# Nanobody design against a Bacteroidota RNA-binding protein

Target, an RNA-binding protein from Bacteroidota (possibly one domain of it): MYKKKDDRKNESLELKDVIREMLQNYHIEEKFDHTRLLASWERLMGKPIASRTSKLFVKDNVLFVRLTSAPLKSEMNLNKAKVLDIFKKEFGEKVLKDIVFQ

Starting nanobody, numbered sequentially along the chain: QVKLEESGGGLVQAGGSLRLSCAASGSLSSFSFVGWFRQAPGKEREFVADILISVGETYYADSVKGRFTIYRDNYKNTVYLQMNSLKPEDTAVYYCNAYSFALGKSYWGQGTQVTVSS

Computed backbone of the complex, before any changes:
Amino acid sequence: MYKKKDDRKNESLELKDVIREMLQNYHIEEKFDHTRLLASWERLMGKPIASRTSKLFVKDNVLFVRLTSAPLKSEMNLNKAKVLDIFKKEFGEKVLKDIVFQ
Amino acid sequence: QVKLEESGGGLVQAGGSLRLSCAASGSLSSFSFVGWFRQAPGKEREFVADILISVGETYYADSVKGRFTIYRDNYKNTVYLQMNSLKPEDTAVYYCNAYSFALGKSYWGQGTQVTVSS
Repeated sequence: MYKKKDDRKNESLELKDVIREMLQNYHIEEKFDHTRLLASWERLMGKPIASRTSKLFVKDNVLFVRLTSAPLKSEMNLNKAKVLDIFKKEFGEKVLKDIVFQ
Repeated sequence: QVKLEESGGGLVQAGGSLRLSCAASGSLSSFSFVGWFRQAPGKEREFVADILISVGETYYADSVKGRFTIYRDNYKNTVYLQMNSLKPEDTAVYYCNAYSFALGKSYWGQGTQVTVSS
């Protein structure tokens, strides 16, 4: 005797995965990722750095950061690889190719 | 294990002064920033002041500028907050906070109570 089973795929497809698939179909995934990246600046870098940040934007997969503190700018440039790694771990390896502290 | 121990809190009358201390169990040079936050009952923790350890550059919340001074003693691995002209609105638990870029971590002390009576 053969029983029919309802083989709905159990709960493996998360909303974030559906949204990302849709964005890829319209070639806008990159802008969505950059928007989320910019919104995460204070959470990832902390209040001290965020409160010293006067301008923040992404262009050509490069994150541009204007800092109001010259000594902080120098320190951040020495630690650029660490900062890049923080963002790559959160958003993936292709989200940014570089960060520029100005 | 990094530990931050605050001290110097207490009860003081409006217009008075207190000095808070935050002693680190290790070298201050291992941190990028050390500073102070405060939290009054029923309110969110708010920034007070911090110092960029490498060069000593300071930053203050507008509500404390001109009244509070943050400074460090690298020999003692301690950061101080001198609080002058205290107001009842300064009443809060004051927390020391340190951020380490090298470790990607933030550390908090347990807090010290400051109470300013009118």

All structures and outcomes on this page were computed by a model; none was measured in an experiment.

## 1. p.Phe33Leu + p.Ser54Gly

This design changed one residue in CDR1 and one in CDR2 of the template, meaning the best design so far (here, the start). Predicted binding was strongly reduced, and the template stayed as it was. Phe33 had packed against the target's Pro48, Ile49, Arg52 and Leu72, while Ser54 hydrogen-bonded to target Glu75. The model could not place the variant with confidence, so its new contacts are unknown. Leucine is smaller than phenylalanine and has no ring, and glycine has no side chain to offer Glu75; either loss may have contributed.

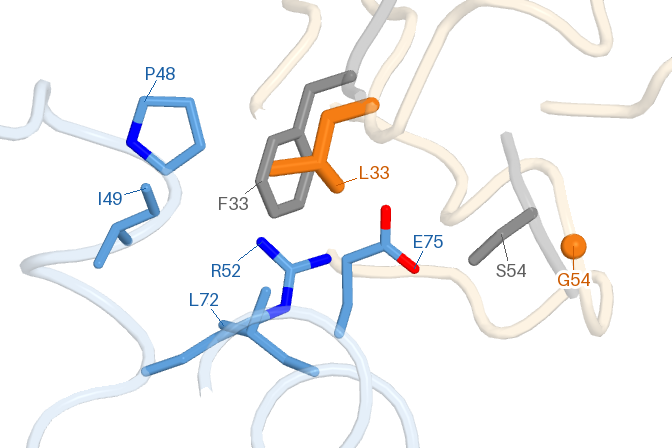
Close-up of p.Phe33Leu + p.Ser54Gly, with the old side chains in gray, the new ones in orange and target residues Pro48, Ile49, Arg52, Leu72 and Glu75 in blue. Throughout, dashed lines are the polar contacts of just the one model drawn; the description keeps to bonds found in a majority of the models.

## 2. p.Gly104Ile

A single CDR3 substitution put a branched, greasy side chain where there had been none. Predicted binding was essentially unchanged, and the template was kept. Gly104 had made no steady contact with the target; Ile104 packed against the helical residues Lys82 and Ile86. The extra contact apparently brought little, perhaps because half of it lies against a charged lysine.

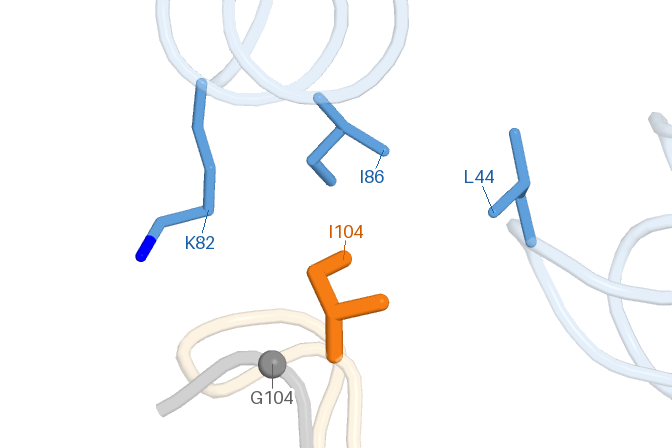
Close-up of p.Gly104Ile with target residues Leu44, Lys82 and Ile86.

## 3. p.Glu57Val + p.Ala102His

Here a CDR2 acid became a small hydrophobic residue and a CDR3 alanine became histidine. Predicted binding was reduced, so neither substitution was carried forward. Glu57 had hydrogen-bonded to the target's loop residue Ser69 and packed on Pro71; Ala102 had only grazed Lys82. No reliable pose was obtained for the pair. Valine's side chain cannot hydrogen-bond to Ser69, which may explain part of the loss, but the share due to His102 is unknown.

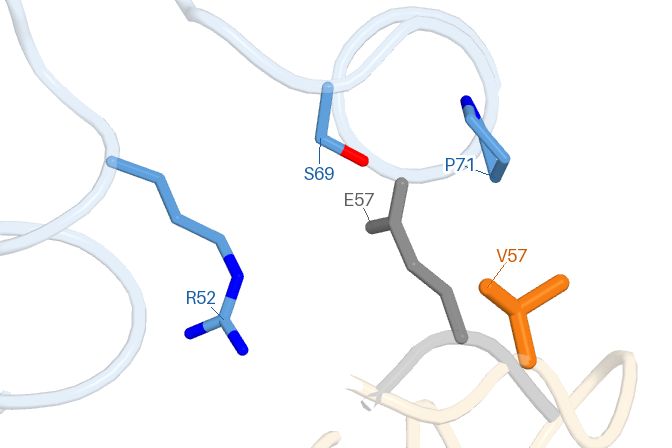
Close-up of p.Glu57Val with target residues Arg52, Ser69 and Pro71.

## 4. p.Ser32Asn

This CDR1 substitution exchanged one polar side chain for a longer one. Predicted binding was essentially unchanged, and the template still carried Ser32. The serine had only brushed target Glu75, whereas Asn32 hydrogen-bonded to it. Framework residue Phe47 also came to pack on the target's Lys47. Ser54 already bonded to Glu75 in the template, so a second partner there may have added little.

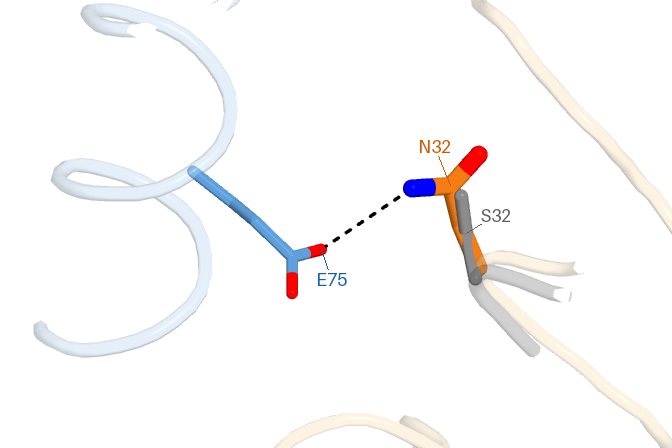
Close-up of p.Ser32Asn with target residue Glu75.

## 5. p.Phe33Trp + p.Tyr99Ile

CDR1 received a larger aromatic residue, and CDR3 lost an aromatic one. Predicted binding was strongly reduced; the template did not change. Phe33 had been packed among Pro48, Ile49, Arg52 and Leu72, and Tyr99 had lightly touched Leu44 and Met45, all on the target. The variant's pose was too uncertain to read. Since Phe33 had far more contact to lose, tryptophan's extra bulk there is the likelier problem, though the pair was never separated.

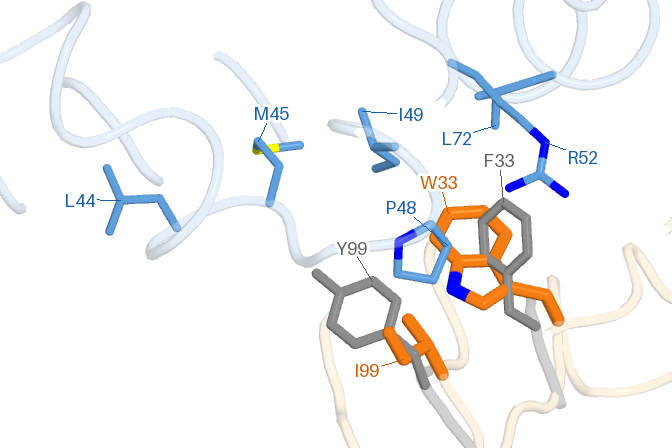
Close-up of p.Phe33Trp + p.Tyr99Ile with target residues Leu44, Met45, Pro48, Ile49, Arg52 and Leu72.

## 6. p.Glu57Asn

Only the CDR2 acid was altered, to a neutral amide. Predicted binding was strongly reduced, and Glu57 remained in the template. Before the change it hydrogen-bonded to target Ser69 and packed on Pro71; afterwards the model gave no dependable placement. Asparagine is still polar but is shorter and uncharged, which suggests that glutamate's length, its charge or both matter here.

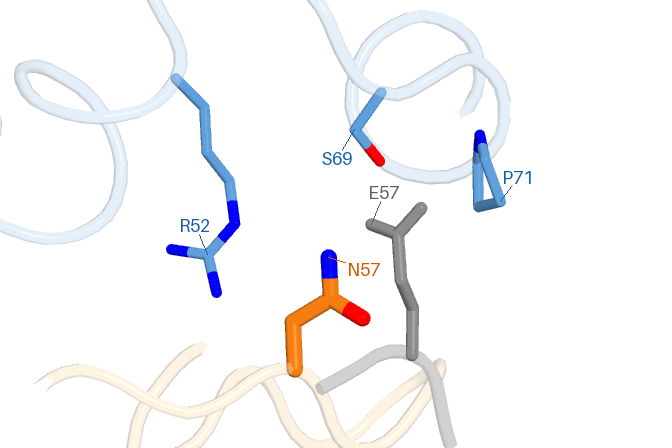
Close-up of p.Glu57Asn with target residues Arg52, Ser69 and Pro71.

## 7. p.Tyr59Val + p.Tyr99Glu

Two tyrosines were replaced, one in CDR2 and one in CDR3. Predicted binding was reduced, and the template kept both tyrosines. Val59 still packed on the target's Arg52, as Tyr59 had. Glu99 grazed Pro48 in place of Leu44 and Met45. Elsewhere, Ser32 took up a hydrogen bond to Glu75 as Ser54 lost its own, and Phe47 packed on Lys47. These contacts largely balance out and do not explain the drop.

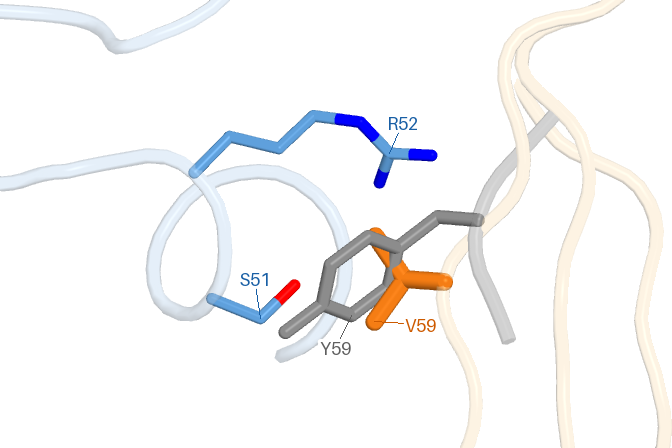
Close-up of p.Tyr59Val with target residues Ser51 and Arg52.

## 8. p.Val55Leu + p.Tyr99Met

A slightly larger aliphatic residue entered CDR2, and a flexible one replaced the CDR3 tyrosine. Predicted binding was strongly reduced, leaving the template untouched. Val55 had packed on target Pro71, while Tyr99 made only light contact with Leu44 and Met45. No trustworthy pose emerged. One possibility is that the room beside Pro71 is too tight for leucine, but Met99 may equally be responsible.

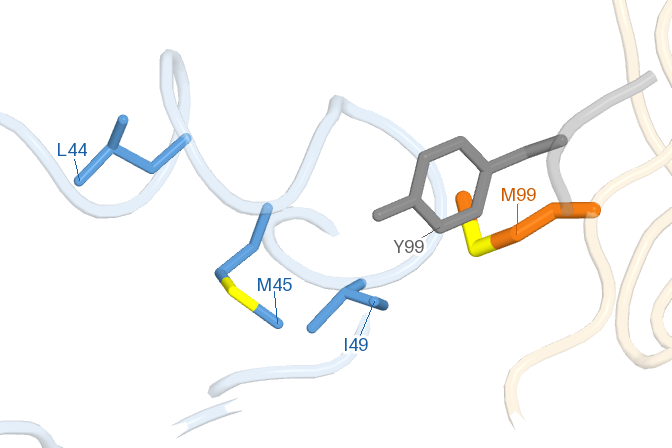
Close-up of p.Tyr99Met with target residues Leu44, Met45 and Ile49.

## 9. p.Leu52Pro

This design placed a proline in CDR2. Predicted binding was strongly reduced, and Leu52 stayed in the template. The leucine had packed on Pro71 and Leu72, a nonpolar patch of the target. With proline, the model lost confidence in the complex. Proline is both smaller and more rigid than leucine, so it may have weakened the packing, disturbed the loop, or both.

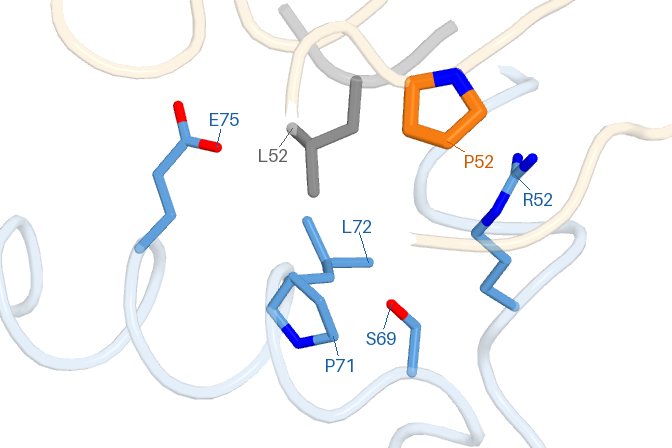
Close-up of p.Leu52Pro with target residues Arg52, Ser69, Pro71, Leu72 and Glu75.

## 10. p.Tyr59Ser + p.Ala102Gln

CDR2 lost an aromatic ring while CDR3 gained a longer polar side chain. Predicted binding was essentially unchanged, and the template was retained. Tyr59 had packed on the target's Arg52, which Ser59 merely touched. Gln102 made slight contact with Asn79 and Lys82, where Ala102 had reached only Lys82. The ring at position 59 therefore seems dispensable, unless Gln102 made up for its loss.

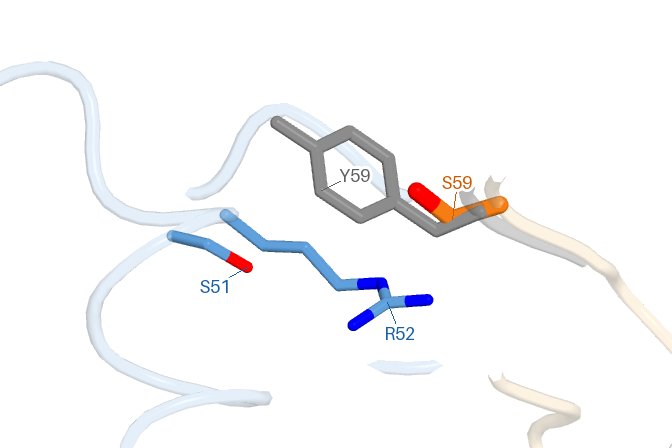
Close-up of p.Tyr59Ser with target residues Ser51 and Arg52.

## 11. p.Asp50Tyr + p.Glu57Tyr

Both CDR2 acids became tyrosine. Predicted binding was strongly reduced, and the template kept its acids. Asp50 had formed a salt bridge with target Arg52; Glu57 had hydrogen-bonded to Ser69 and packed on Pro71. The variant could not be positioned confidently. Tyrosine is bulky and neutral, so the loss of negative charge facing Arg52 is a plausible cause, though the two changes cannot be told apart.

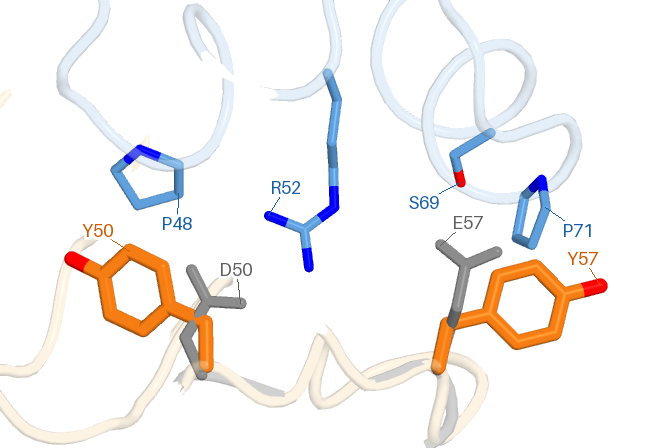
Close-up of p.Asp50Tyr + p.Glu57Tyr, the variant laid onto the earlier design's pose, with target residues Pro48, Arg52, Ser69 and Pro71.

## 12. p.Leu52Glu + p.Val55Ile

One CDR2 substitution introduced a charge, and the other added a little aliphatic bulk. Predicted binding was strongly reduced, so the template was not updated. Leu52 had packed on target residues Pro71 and Leu72, and Val55 on Pro71. The new contacts could not be resolved. A charged glutamate suits that nonpolar surface poorly and is the likelier culprit, but the contribution of Ile55 remains open.

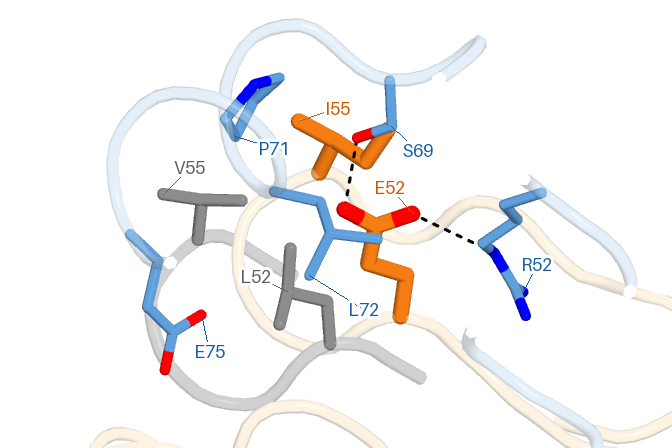
Close-up of p.Leu52Glu + p.Val55Ile with target residues Arg52, Ser69, Pro71, Leu72 and Glu75.

## 13. p.Ser32Asn + p.Phe101Leu

The asparagine already tried in CDR1 was combined with a smaller hydrophobic residue in CDR3. Predicted binding was improved, and both substitutions entered the template. Asn32 again hydrogen-bonded to target Glu75. Phe101 had packed on Ile49 and Met76; Leu101 packed on Met76 and Asn79. Glu57 also gained a salt bridge with Arg52. Asn32 alone had made no real difference, so the gain probably depended on Leu101, either by itself or in combination.

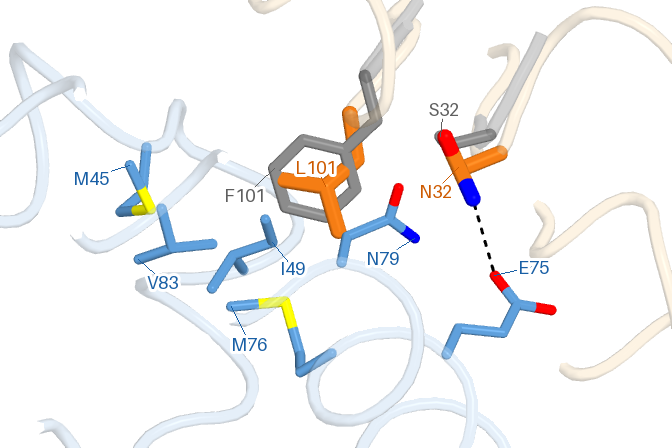
Close-up of p.Ser32Asn + p.Phe101Leu with target residues Met45, Ile49, Glu75, Met76, Asn79 and Val83.

## 14. p.Asp50Thr

A CDR2 acid was replaced by a neutral, polar residue. Predicted binding was strongly reduced, and the template retained Asp50. This aspartate had held a salt bridge with the target's Arg52, and its replacement left no confident pose. Threonine has no negative charge to pair with the arginine, which is the simplest explanation.

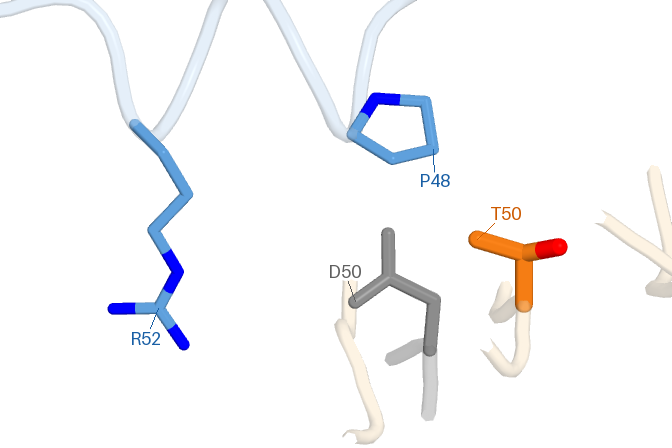
Close-up of p.Asp50Thr with target residues Pro48 and Arg52.

## 15. p.Ile53Leu + p.Leu101Tyr

CDR2 exchanged one aliphatic residue for another, and CDR3 took on a tyrosine. Predicted binding was improved, and the template now carried both. Position 53 made no steady contact before or after. Tyr101, by contrast, packed on target residues Met45, Ile49, Met76 and Val83 and hydrogen-bonded to Asn79, where Leu101 had reached only Met76 and Asn79. Tyr59 and Tyr99 also gained hydrogen bonds to the target's backbone, at Ser51 and Gly46 respectively, and Tyr99 packed on Gly46. A large aromatic side chain with a polar end seems to suit this mixed surface, though Leu53 was not tested alone.

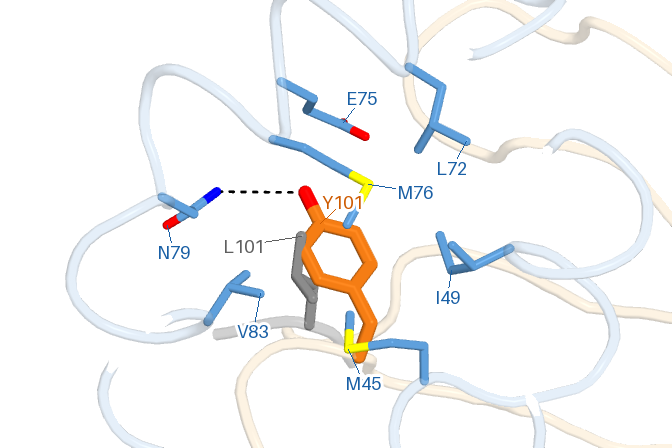
Close-up of p.Leu101Tyr with target residues Met45, Ile49, Leu72, Glu75, Met76, Asn79 and Val83.

## 16. p.Phe33Asn + p.Tyr101Phe

A polar residue replaced the CDR1 aromatic, and the CDR3 tyrosine lost its hydroxyl. Predicted binding was strongly reduced; neither change was adopted. Phe33 had packed on target Pro48, Ile49, Arg52 and Leu72, and Tyr101 on Met45, Ile49, Met76 and Val83 while hydrogen-bonding to Asn79. The complex could no longer be modelled confidently. The start also had Phe101 and was placed well, so polar Asn33 is the more likely cause.

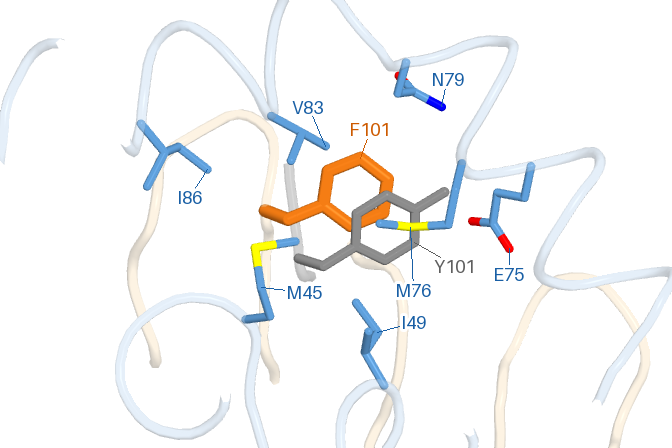
Close-up of p.Tyr101Phe with target residues Met45, Ile49, Glu75, Met76, Asn79, Val83 and Ile86.

## 17. p.Ser54Ala + p.Tyr59Phe

Each of these CDR2 substitutions removed a hydroxyl group. Predicted binding was essentially unchanged, and the template stayed put. Ala54 only touched target Glu75, to which Ser54 had hydrogen-bonded. Phe59 kept the packing on Ser51 and Arg52 but gave up the bond to the backbone of Ser51. Neither hydrogen bond looks essential, possibly because the surrounding contacts were enough.

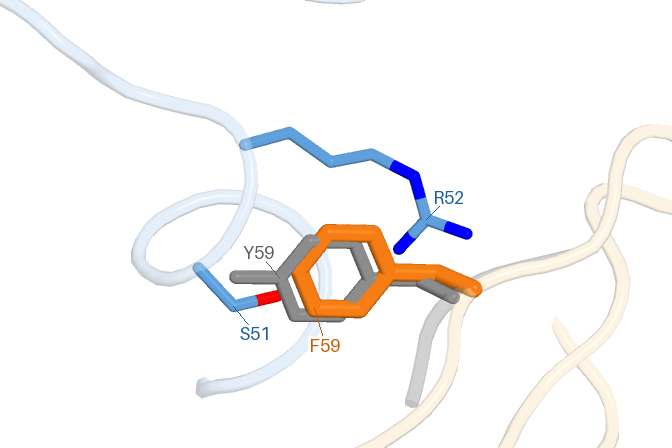
Close-up of p.Tyr59Phe with target residues Ser51 and Arg52.

## 18. p.Glu57Val + p.Tyr101Val

Valine was placed at two contact positions, one in CDR2 and one in CDR3. Predicted binding was strongly reduced, and the template held on to both original residues. Glu57 had formed a salt bridge with target Arg52 and a hydrogen bond to Ser69; Tyr101 had covered Met45, Ile49, Met76 and Val83 and bonded to Asn79. No confident pose remained to compare. Valine has neither glutamate's charge nor tyrosine's size, so both losses could matter.

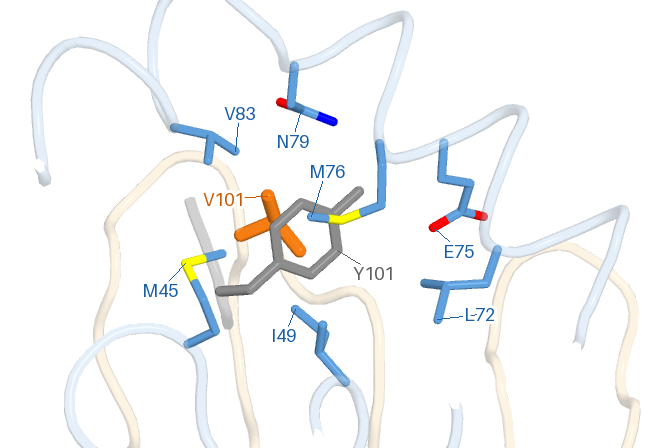
Close-up of p.Tyr101Val with target residues Met45, Ile49, Leu72, Glu75, Met76, Asn79 and Val83.

## 19. p.Tyr99Ser

A large CDR3 aromatic became a small polar residue. Predicted binding was improved, and Ser99 joined the template. Tyr99 had packed on target Met45, Gly46 and Pro48 and hydrogen-bonded to the backbone of Met45 and Gly46; Ser99 barely reached Pro48. Meanwhile Asp50 came to pack on Pro48 and Tyr101 hydrogen-bonded to Glu75, though Tyr59 lost its bond to the backbone of Ser51. The count of contacts does not explain the gain; less bulk at position 99 may have let its neighbors settle better.

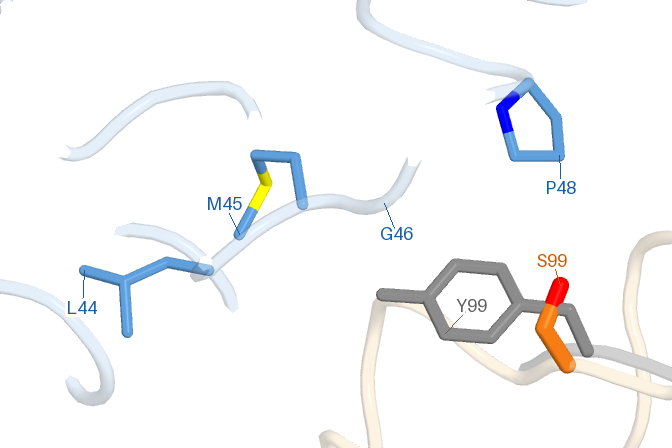
Close-up of p.Tyr99Ser with target residues Leu44, Met45, Gly46 and Pro48.

## Final design

The last template was the best design overall, with predicted binding strongly improved over the start. It differs by p.Ser32Asn + p.Ile53Leu + p.Tyr99Ser + p.Phe101Tyr.

Final nanobody: QVKLEESGGGLVQAGGSLRLSCAASGSLSSFNFVGWFRQAPGKEREFVADILLSVGETYYADSVKGRFTIYRDNYKNTVYLQMNSLKPEDTAVYYCNASSYALGKSYWGQGTQVTVSS

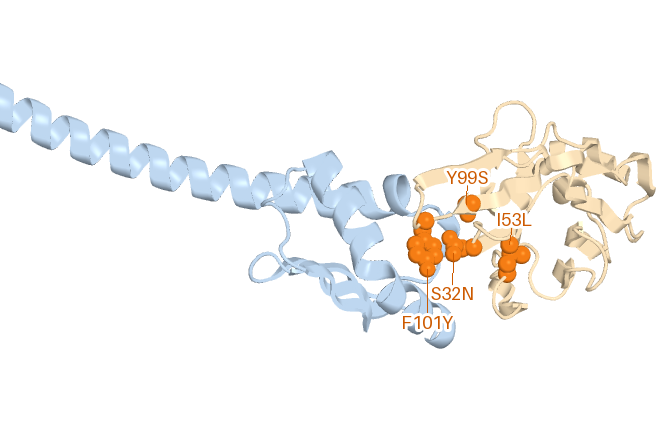
The whole final complex, with the target in pale blue, the binder in pale orange and the side chains that differ from the start shown as orange spheres.

## What this target wants from a binder

The predictions favor a hydrophobic core flanked by acids. At position 33, phenylalanine fits among the target's Pro48, Ile49, Arg52 and Leu72; leucine, tryptophan and asparagine all did badly, though always alongside another change. Leu52 and Val55 cover Pro71 and Leu72. Proline at 52 failed alone, while the evidence on position 55 comes only from pairs.

Arg52 calls for negative charge. Asp50 should be kept, since threonine alone was costly, and so should Glu57, since asparagine alone was too.

Position 101 favors tyrosine, which combines broad packing on the target's helices with a hydrogen bond, to Glu75 in the final model. Position 99 seems better small and polar than large and aromatic. Positions 54, 59 and 104 look more forgiving: losing a hydroxyl at 54 and 59 together, or adding bulk at 104, changed little. Asn32 was neutral alone, and the value of Leu53 is unproven.

What to avoid, on these predictions, is neutralizing the two acids, putting charge or proline against the Pro71 and Leu72 patch, or counting contacts as if each one helped.